Researcher: What surface does the binder cover? The target is a Nudix hydrolase domain-containing protein from Actinomycetes, and the binder is an 88-residue minibinder.

Target: MSAALPDYTEYDTRLAAYAIVSRGEGEDRQVLLALWNEPDRPRWTLPGGGVELAESVEEGVVREVREETGYVVVVDRLLGIGTATFSAARRMRDTDRPMKAVRVFYAVSIVGGALAAEVDGTTDEARWFTLDEVADLPRTGQVDEAIALWRQAR

Starting binder: LELDVEKVKAMKTKEELADAYIERQKAIMRARKKGKITKEEANRHINEAQRVFNKLYDQIGEKNPEIDQLFEYAPEYIRGYMKKLAAE

Here is the predicted structure of the unmutated complex.
């Protein structure tokens, strides 16, 4: 039983931004995914990550796409925002503060660069997949979340 | 600081596995902070736990979106921890 939830000054927030990078038209449309490598558990995810304090959310997603894929992008539009709440017991550090994760999803367009894997980062590879191919990939839940938003917004 | 693999194998839900994974990794990080294990020992324990928990977690086919998000966040945190540890 929880007596009271903390107000906004008494919980932590993790702000992250992720990108739908697409190409092609119709049934041949593709999205760019990054391979999230863990011991014996590769999973495909969206390019993106945590927004640093000194940058805007859009600057953060542009930076992450470049680091993870090699492409230079511009933001076309906001697709949506997802949230999750983690109790203090489920935090990876010893704290009594729960956390709200905020995930911002953008559609972006490539304006430069070339496909390359992130050096010394969380991802080993970036690859293009059709939507049918994505359905068969081991992937993070945010891939499905973002694709659903992207298809709704056109 | 040995992982009780038999206890982990007996867990039946994604929630049990994710909660146990988090507690295991925190115990390793605490032991490193206290100087009870070396950087190399912490890395070995962390990687062992990731392999064991990932395998068992993926064997549970039923989706649990809330816990699946937790099990995506926790390993991301651990990767950042390992990078900081290596830099010292």

Modeller: It covers a patch of strands and loops rich in arginine. Binder helix 2 lies against the target's Arg90 to Asp94, helix 3 meets Pro39 to Arg41, and helix 4 reaches Arg14, Trp36 and Phe86. All structures and binding outcomes here are computed, not measured.

Researcher: In helix 4, Ile67 grazes the target's Arg90, while Glu72 pairs with Arg43, rests on Thr140 and hydrogen-bonds to the Gly141 backbone. What do Ile67Leu and Glu72Lys do?

Modeller: The modelled interaction gets much weaker. Leu67 packs against Arg90, but Lys72 only leans on Gly141, and the binder shifts. Reversing a charge beside Arg43 is the likely cost.

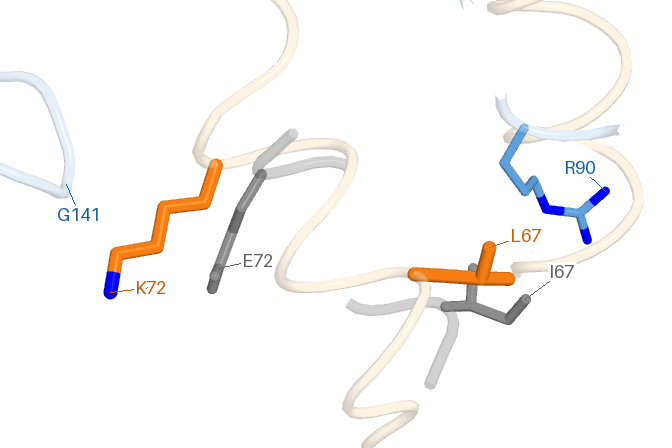
Glu72Lys and Ile67Leu near the target's Arg90 and Gly141, with old side chains gray, new ones orange and target residues blue. Each close-up shows one of several predicted models, with close polar atoms joined by dashes; the text counts only contacts that most of the models share.

Researcher: Arg30 in helix 2 forms a salt bridge with the target's Asp94, and Asp58 in helix 3 forms one with Arg41. What about Arg30Asp with Asp58Asn?

Modeller: That is a large predicted loss. Asp30 has no lasting contact, and Asn58 only brushes Arg41. Both salt bridges vanish, and an acid near Asp94 may add repulsion.

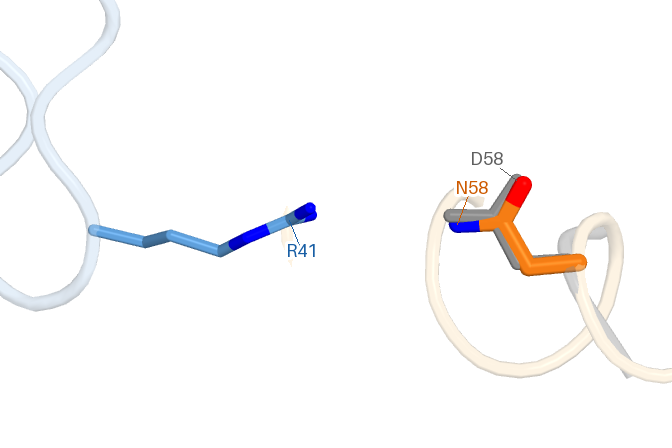
Asp58Asn beside the target's Arg41.

Researcher: Glu76 in helix 4 pairs with the target's Arg14 and lies against Trp36. Suppose Glu76Met accompanies Glu72Gln, at the partner of Arg43?

Modeller: The modelled interaction weakens. Gln72 keeps the hydrogen bond to Gly141, and Met76 lies against Trp36 and Thr122. Neither neutral side chain can form a salt bridge with arginine, which probably explains the drop.

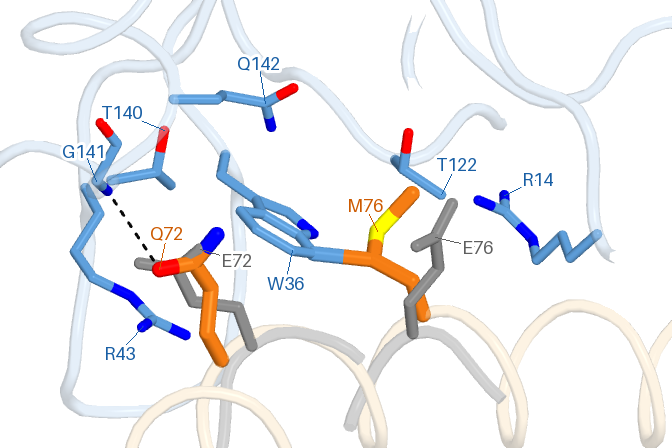
Glu72Gln and Glu76Met among the target's Arg14, Trp36, Arg43, Thr122 and Gly141.

Researcher: Asn54 in helix 3 and Phe71 in helix 4 both rest on the target's Arg41. How do Asn54Asp and Phe71Leu fare?

Modeller: The prediction is essentially unchanged. Leu71 loses touch with the target, while Asp54 gains a salt bridge to Arg43, so the effects may cancel. The starting binder remains the best design so far.

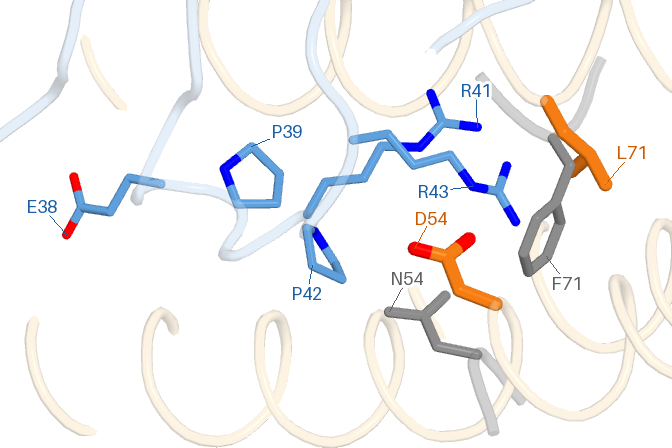
Asn54Asp and Phe71Leu near the target's Pro39, Arg41 and Arg43.

Researcher: Lys26 in helix 2 hydrogen-bonds to the target's Arg91 backbone, lies along Met92 and pairs with Asp94. Gln50 in helix 3 touches Pro39. What happens with Lys26Leu and Gln50Asn?

Modeller: Predicted binding falls sharply. Leu26 sits against Met92 and Arg93, and the shorter Asn50 merely skims Glu38. Leucine's side chain supplies neither charge nor a hydrogen bond, which plausibly loosens the grip on this loop.

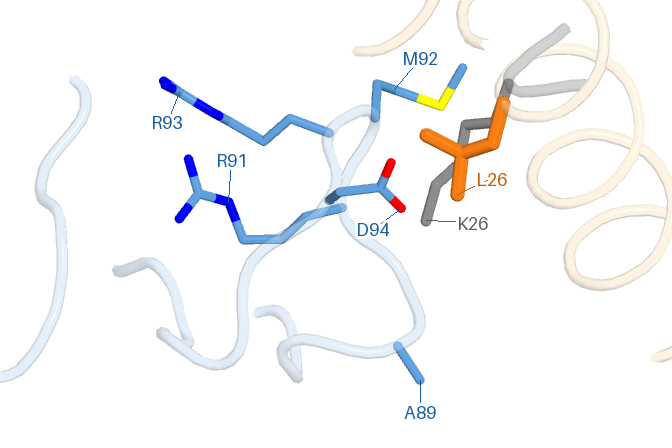
Lys26Leu by the target's Arg91, Met92, Arg93 and Asp94.

Researcher: Ala74 in helix 4 nestles against the target's Met92. What if Ala74Arg is combined with Arg30Phe, at the partner of Asp94?

Modeller: The predicted loss is large, and the binder has no reliable placement, so new contacts cannot be read. Phenylalanine cannot replace the salt bridge, and arginine may be too bulky for alanine's spot.

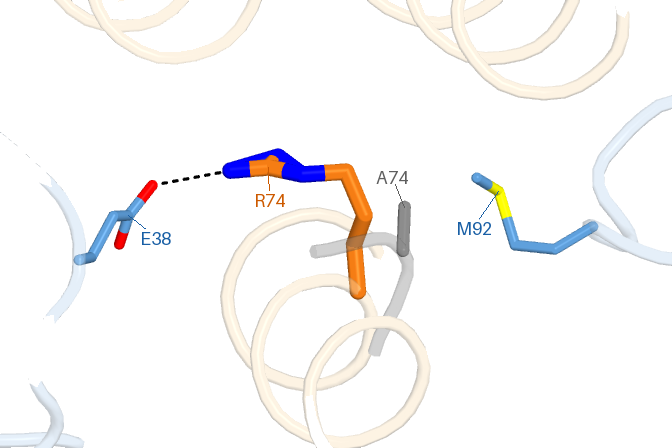
Ala74Arg with the target's Glu38 and Met92.

Researcher: In helix 4, Gln69 lightly touches the target's Thr83, Ala84, Phe86 and Arg103, and Tyr77 rests on Met92. What of Gln69Trp with Tyr77Asp?

Modeller: The modelled interaction probably gets weaker. Trp69 spreads over those residues and Ala101, while Asp77 stays on Met92 and pairs with Arg93. However, the binder's Ala74 leaves Met92, Phe71 leaves Arg41 and Lys26 loses its backbone hydrogen bond, which may outweigh the additions.

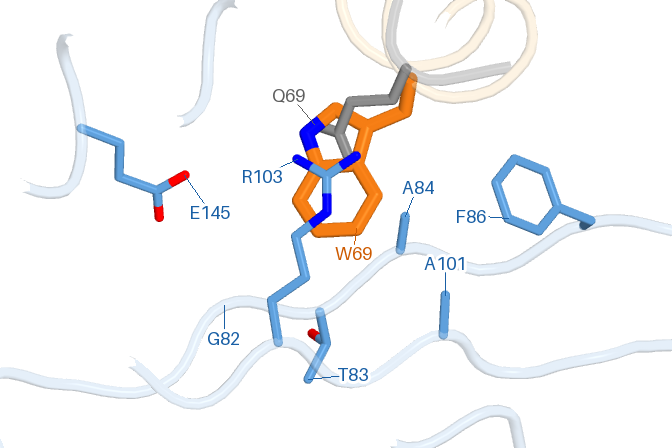
Gln69Trp over the target's Thr83, Ala84, Phe86, Ala101 and Arg103.

Researcher: Glu23 in helix 2 just reaches the target's Ala89. Arg79 in helix 4 hydrogen-bonds to the Asn37 backbone and touches Thr122. And with Glu23Gln and Arg79Ile?

Modeller: The result is a predicted loss. Gln23 makes no stable contact, and Ile79 keeps only Thr122. The missing hydrogen bond may be responsible, along with the binder's Tyr73 slipping off Arg14 and Met99.

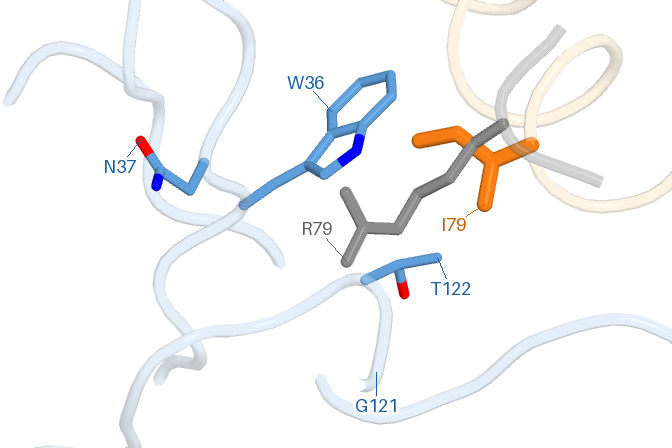
Arg79Ile near the target's Trp36, Asn37 and Thr122.

Researcher: Ile22 in helix 2 packs against the target's Arg90 and Met92. How does Ile22Tyr do alongside Gln69Trp, at that light contact with the strands?

Modeller: Predicted binding holds about level. Tyr22 adds Arg91, and Trp69 covers Thr83, Ala84, Ala101 and Arg103, but the binder's Lys26 loses its salt bridge to Asp94. Both rings seem to fit without a net benefit.

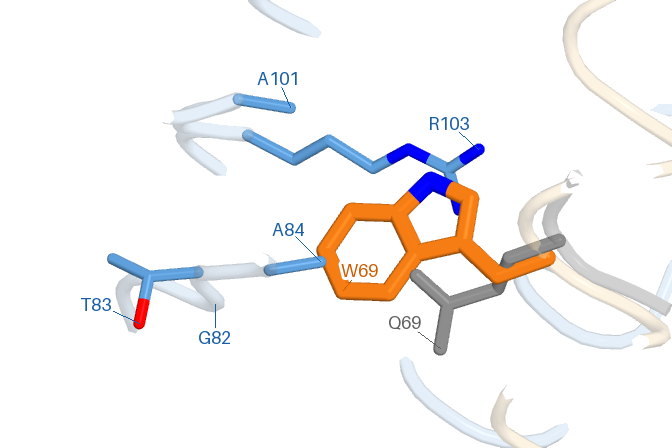
Gln69Trp against the target's Thr83, Ala84, Ala101 and Arg103.

Researcher: Tyr73 in helix 4 lies against the target's Arg14, Phe86 and Met99. What comes of Tyr73Asn with Gln50Glu, at the Pro39 contact?

Modeller: The modelled interaction becomes far weaker. Asn73 hardly reaches Phe86, Glu50 has no persistent contact, and the binder's Leu70 also leaves Phe86. A small polar side chain probably cannot fill the largely hydrophobic space the ring occupied.

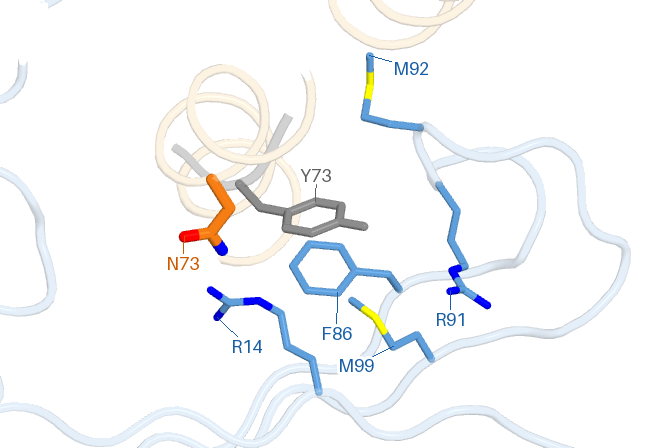
Tyr73Asn amid the target's Arg14, Phe86, Met92 and Met99.

Researcher: In helix 4, Ile67 grazes the target's Arg90 and Asp68 has no regular contact. What do Ile67Met and Asp68Glu give?

Modeller: They give a predicted gain, and this becomes the best design so far. Met67 still only grazes Arg90, but Glu68 forms a salt bridge with Arg41. Glutamate's extra carbon likely brings the charge within reach, although the two mutations are not assessed separately.

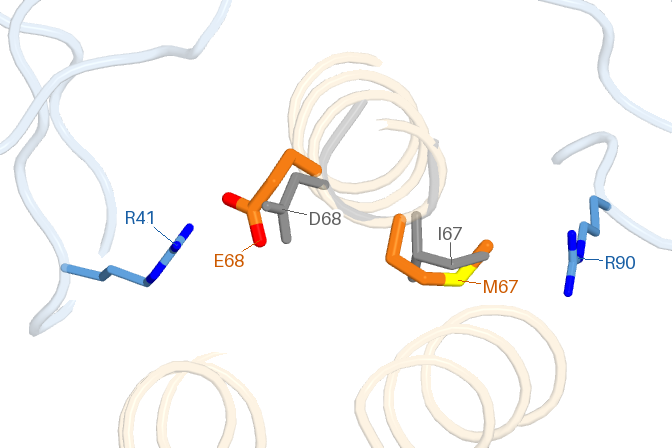
Ile67Met and Asp68Glu with the target's Arg41 and Arg90.

Researcher: Leu70 in helix 4 packs against the target's Phe86 and Arg90. On this new background, what about Leu70Pro with Arg30Val, at the Asp94 salt bridge?

Modeller: Predicted binding drops steeply, and no trustworthy binding mode emerges. Proline may distort the helix, and valine cannot pair with Asp94. Every replacement of Arg30 so far comes with a large loss, though always beside another mutation.

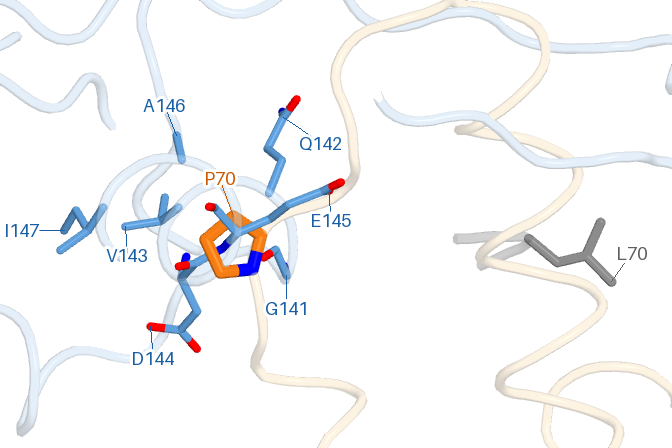
Leu70Pro with the target's stretch from Gly141 to Ile147.

Researcher: Asn47 in helix 3 has no settled contact, and Pro75 in helix 4 now just brushes the target's Trp36 and Glu38. How do Asn47Asp and Pro75Lys turn out?

Modeller: The modelled interaction gets stronger, so both mutations join Met67 and Glu68 in the best design so far. Asp47 only skims Pro39, while Lys75 lies along Glu38 and forms a salt bridge with it. That pairing is the likelier contributor, and removing proline may also suit the helix.

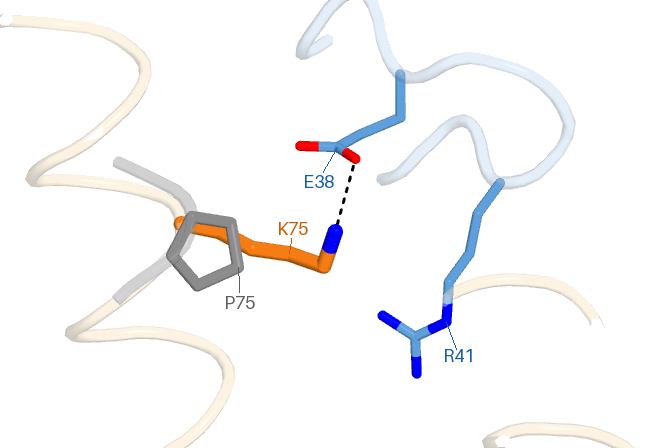
Pro75Lys near the target's Glu38 and Arg41.

Researcher: Val8 in helix 1 makes no regular target contact, and Gln69 still touches the strands lightly. What about Val8Leu with Gln69Trp?

Modeller: The prediction hardly moves. Leu8 stays out of the interface, and Trp69 covers Gly82 to Ala84, Phe86, Ala101 and Arg103. The binder's Glu68 loses Arg41 and its Arg79 loses a salt bridge to Glu38, perhaps offsetting that packing.

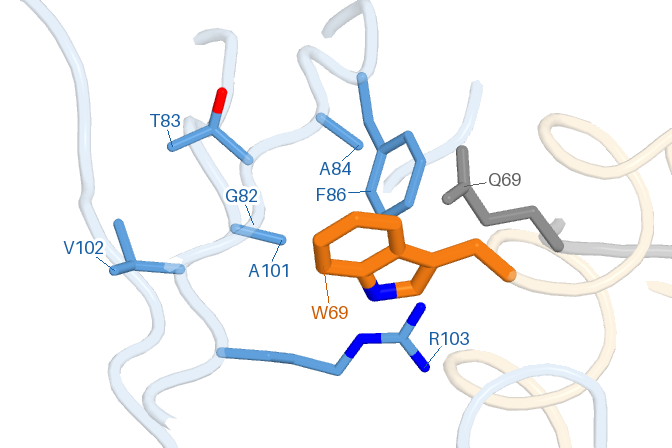
Gln69Trp across the target's Gly82, Thr83, Ala84, Phe86 and Arg103.

Researcher: Gly61 sits in a binder loop with no stable contact, and Tyr77 now rests on the target's Met92 and Arg93. What follows from Gly61Lys and Tyr77Ser?

Modeller: There is neither a clear predicted gain nor a loss, so neither is kept. Lys61 finds no partner, and Ser77 still touches Met92. The ring at 77 appears dispensable, so the probable loss with Asp77 may reflect its charge more than its size.

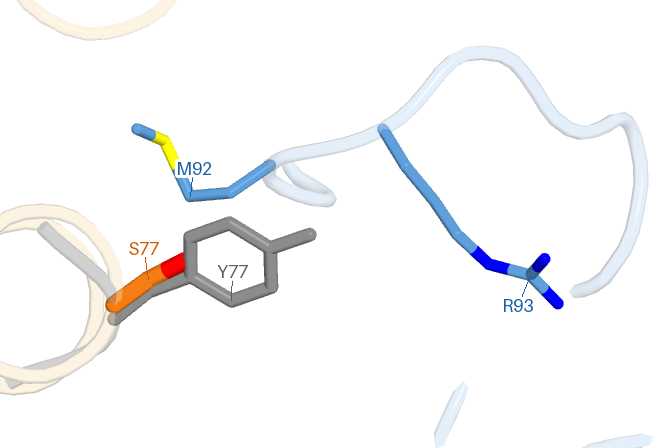
Tyr77Ser beside the target's Met92 and Arg93.

Researcher: Asp19 in helix 2 pairs with the target's Arg90, and Phe71 rests on Arg41. What is the effect of Asp19Gln and Phe71Met?

Modeller: A large predicted loss follows, with the binder's position left uncertain. Leucine at 71 is tolerated in an earlier design, so suspicion falls on losing Asp19's charge, though Met71 cannot be excluded.

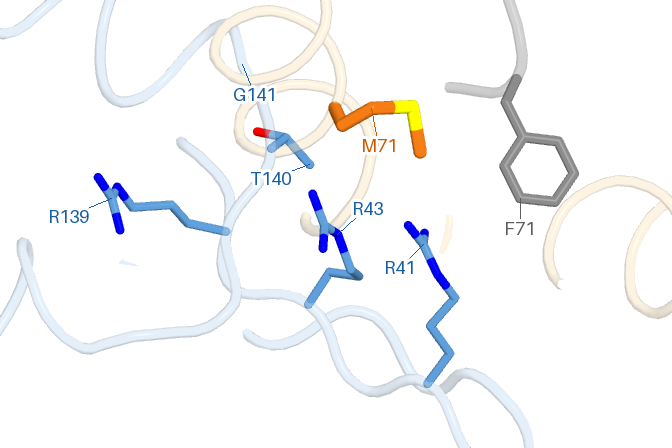
Phe71Met with the target's Arg41, Arg43 and Thr140.

Researcher: Which design is best overall, and what does this target want?

Modeller: The best carries Asn47Asp, Ile67Met, Asp68Glu and Pro75Lys. It has a confidently modelled interface and stronger predicted binding than the start.

Final binder: LELDVEKVKAMKTKEELADAYIERQKAIMRARKKGKITKEEANRHIDEAQRVFNKLYDQIGEKNPEMEQLFEYAKEYIRGYMKKLAAE

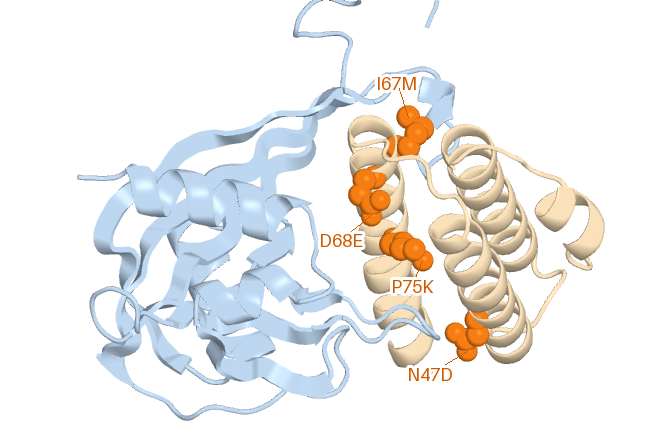
The whole final complex, with the target pale blue, the binder pale orange and side chains that differ from the start as orange spheres.

Modeller: Mutations come in pairs, so single positions are judged by inference. The predictions favor matched charges around a hydrophobic core. On the binder, that means acids at 19 for the target's Arg90, at 58 and 68 for Arg41, at 76 for Arg14, and at 72 near Arg43 and Gly141. It means basic side chains at 26 and 30 for Asp94, and at 75 and 79 for Glu38. The binder's Leu70 and Tyr73 cover Phe86, while Ile22, Met29, a small Ala74 and Ile78 surround Met92.

Larger rings at 22 and 69 bring no predicted advantage. The predictions argue against neutralizing or reversing the paired charges, shrinking Tyr73, crowding position 74 or putting proline at 70.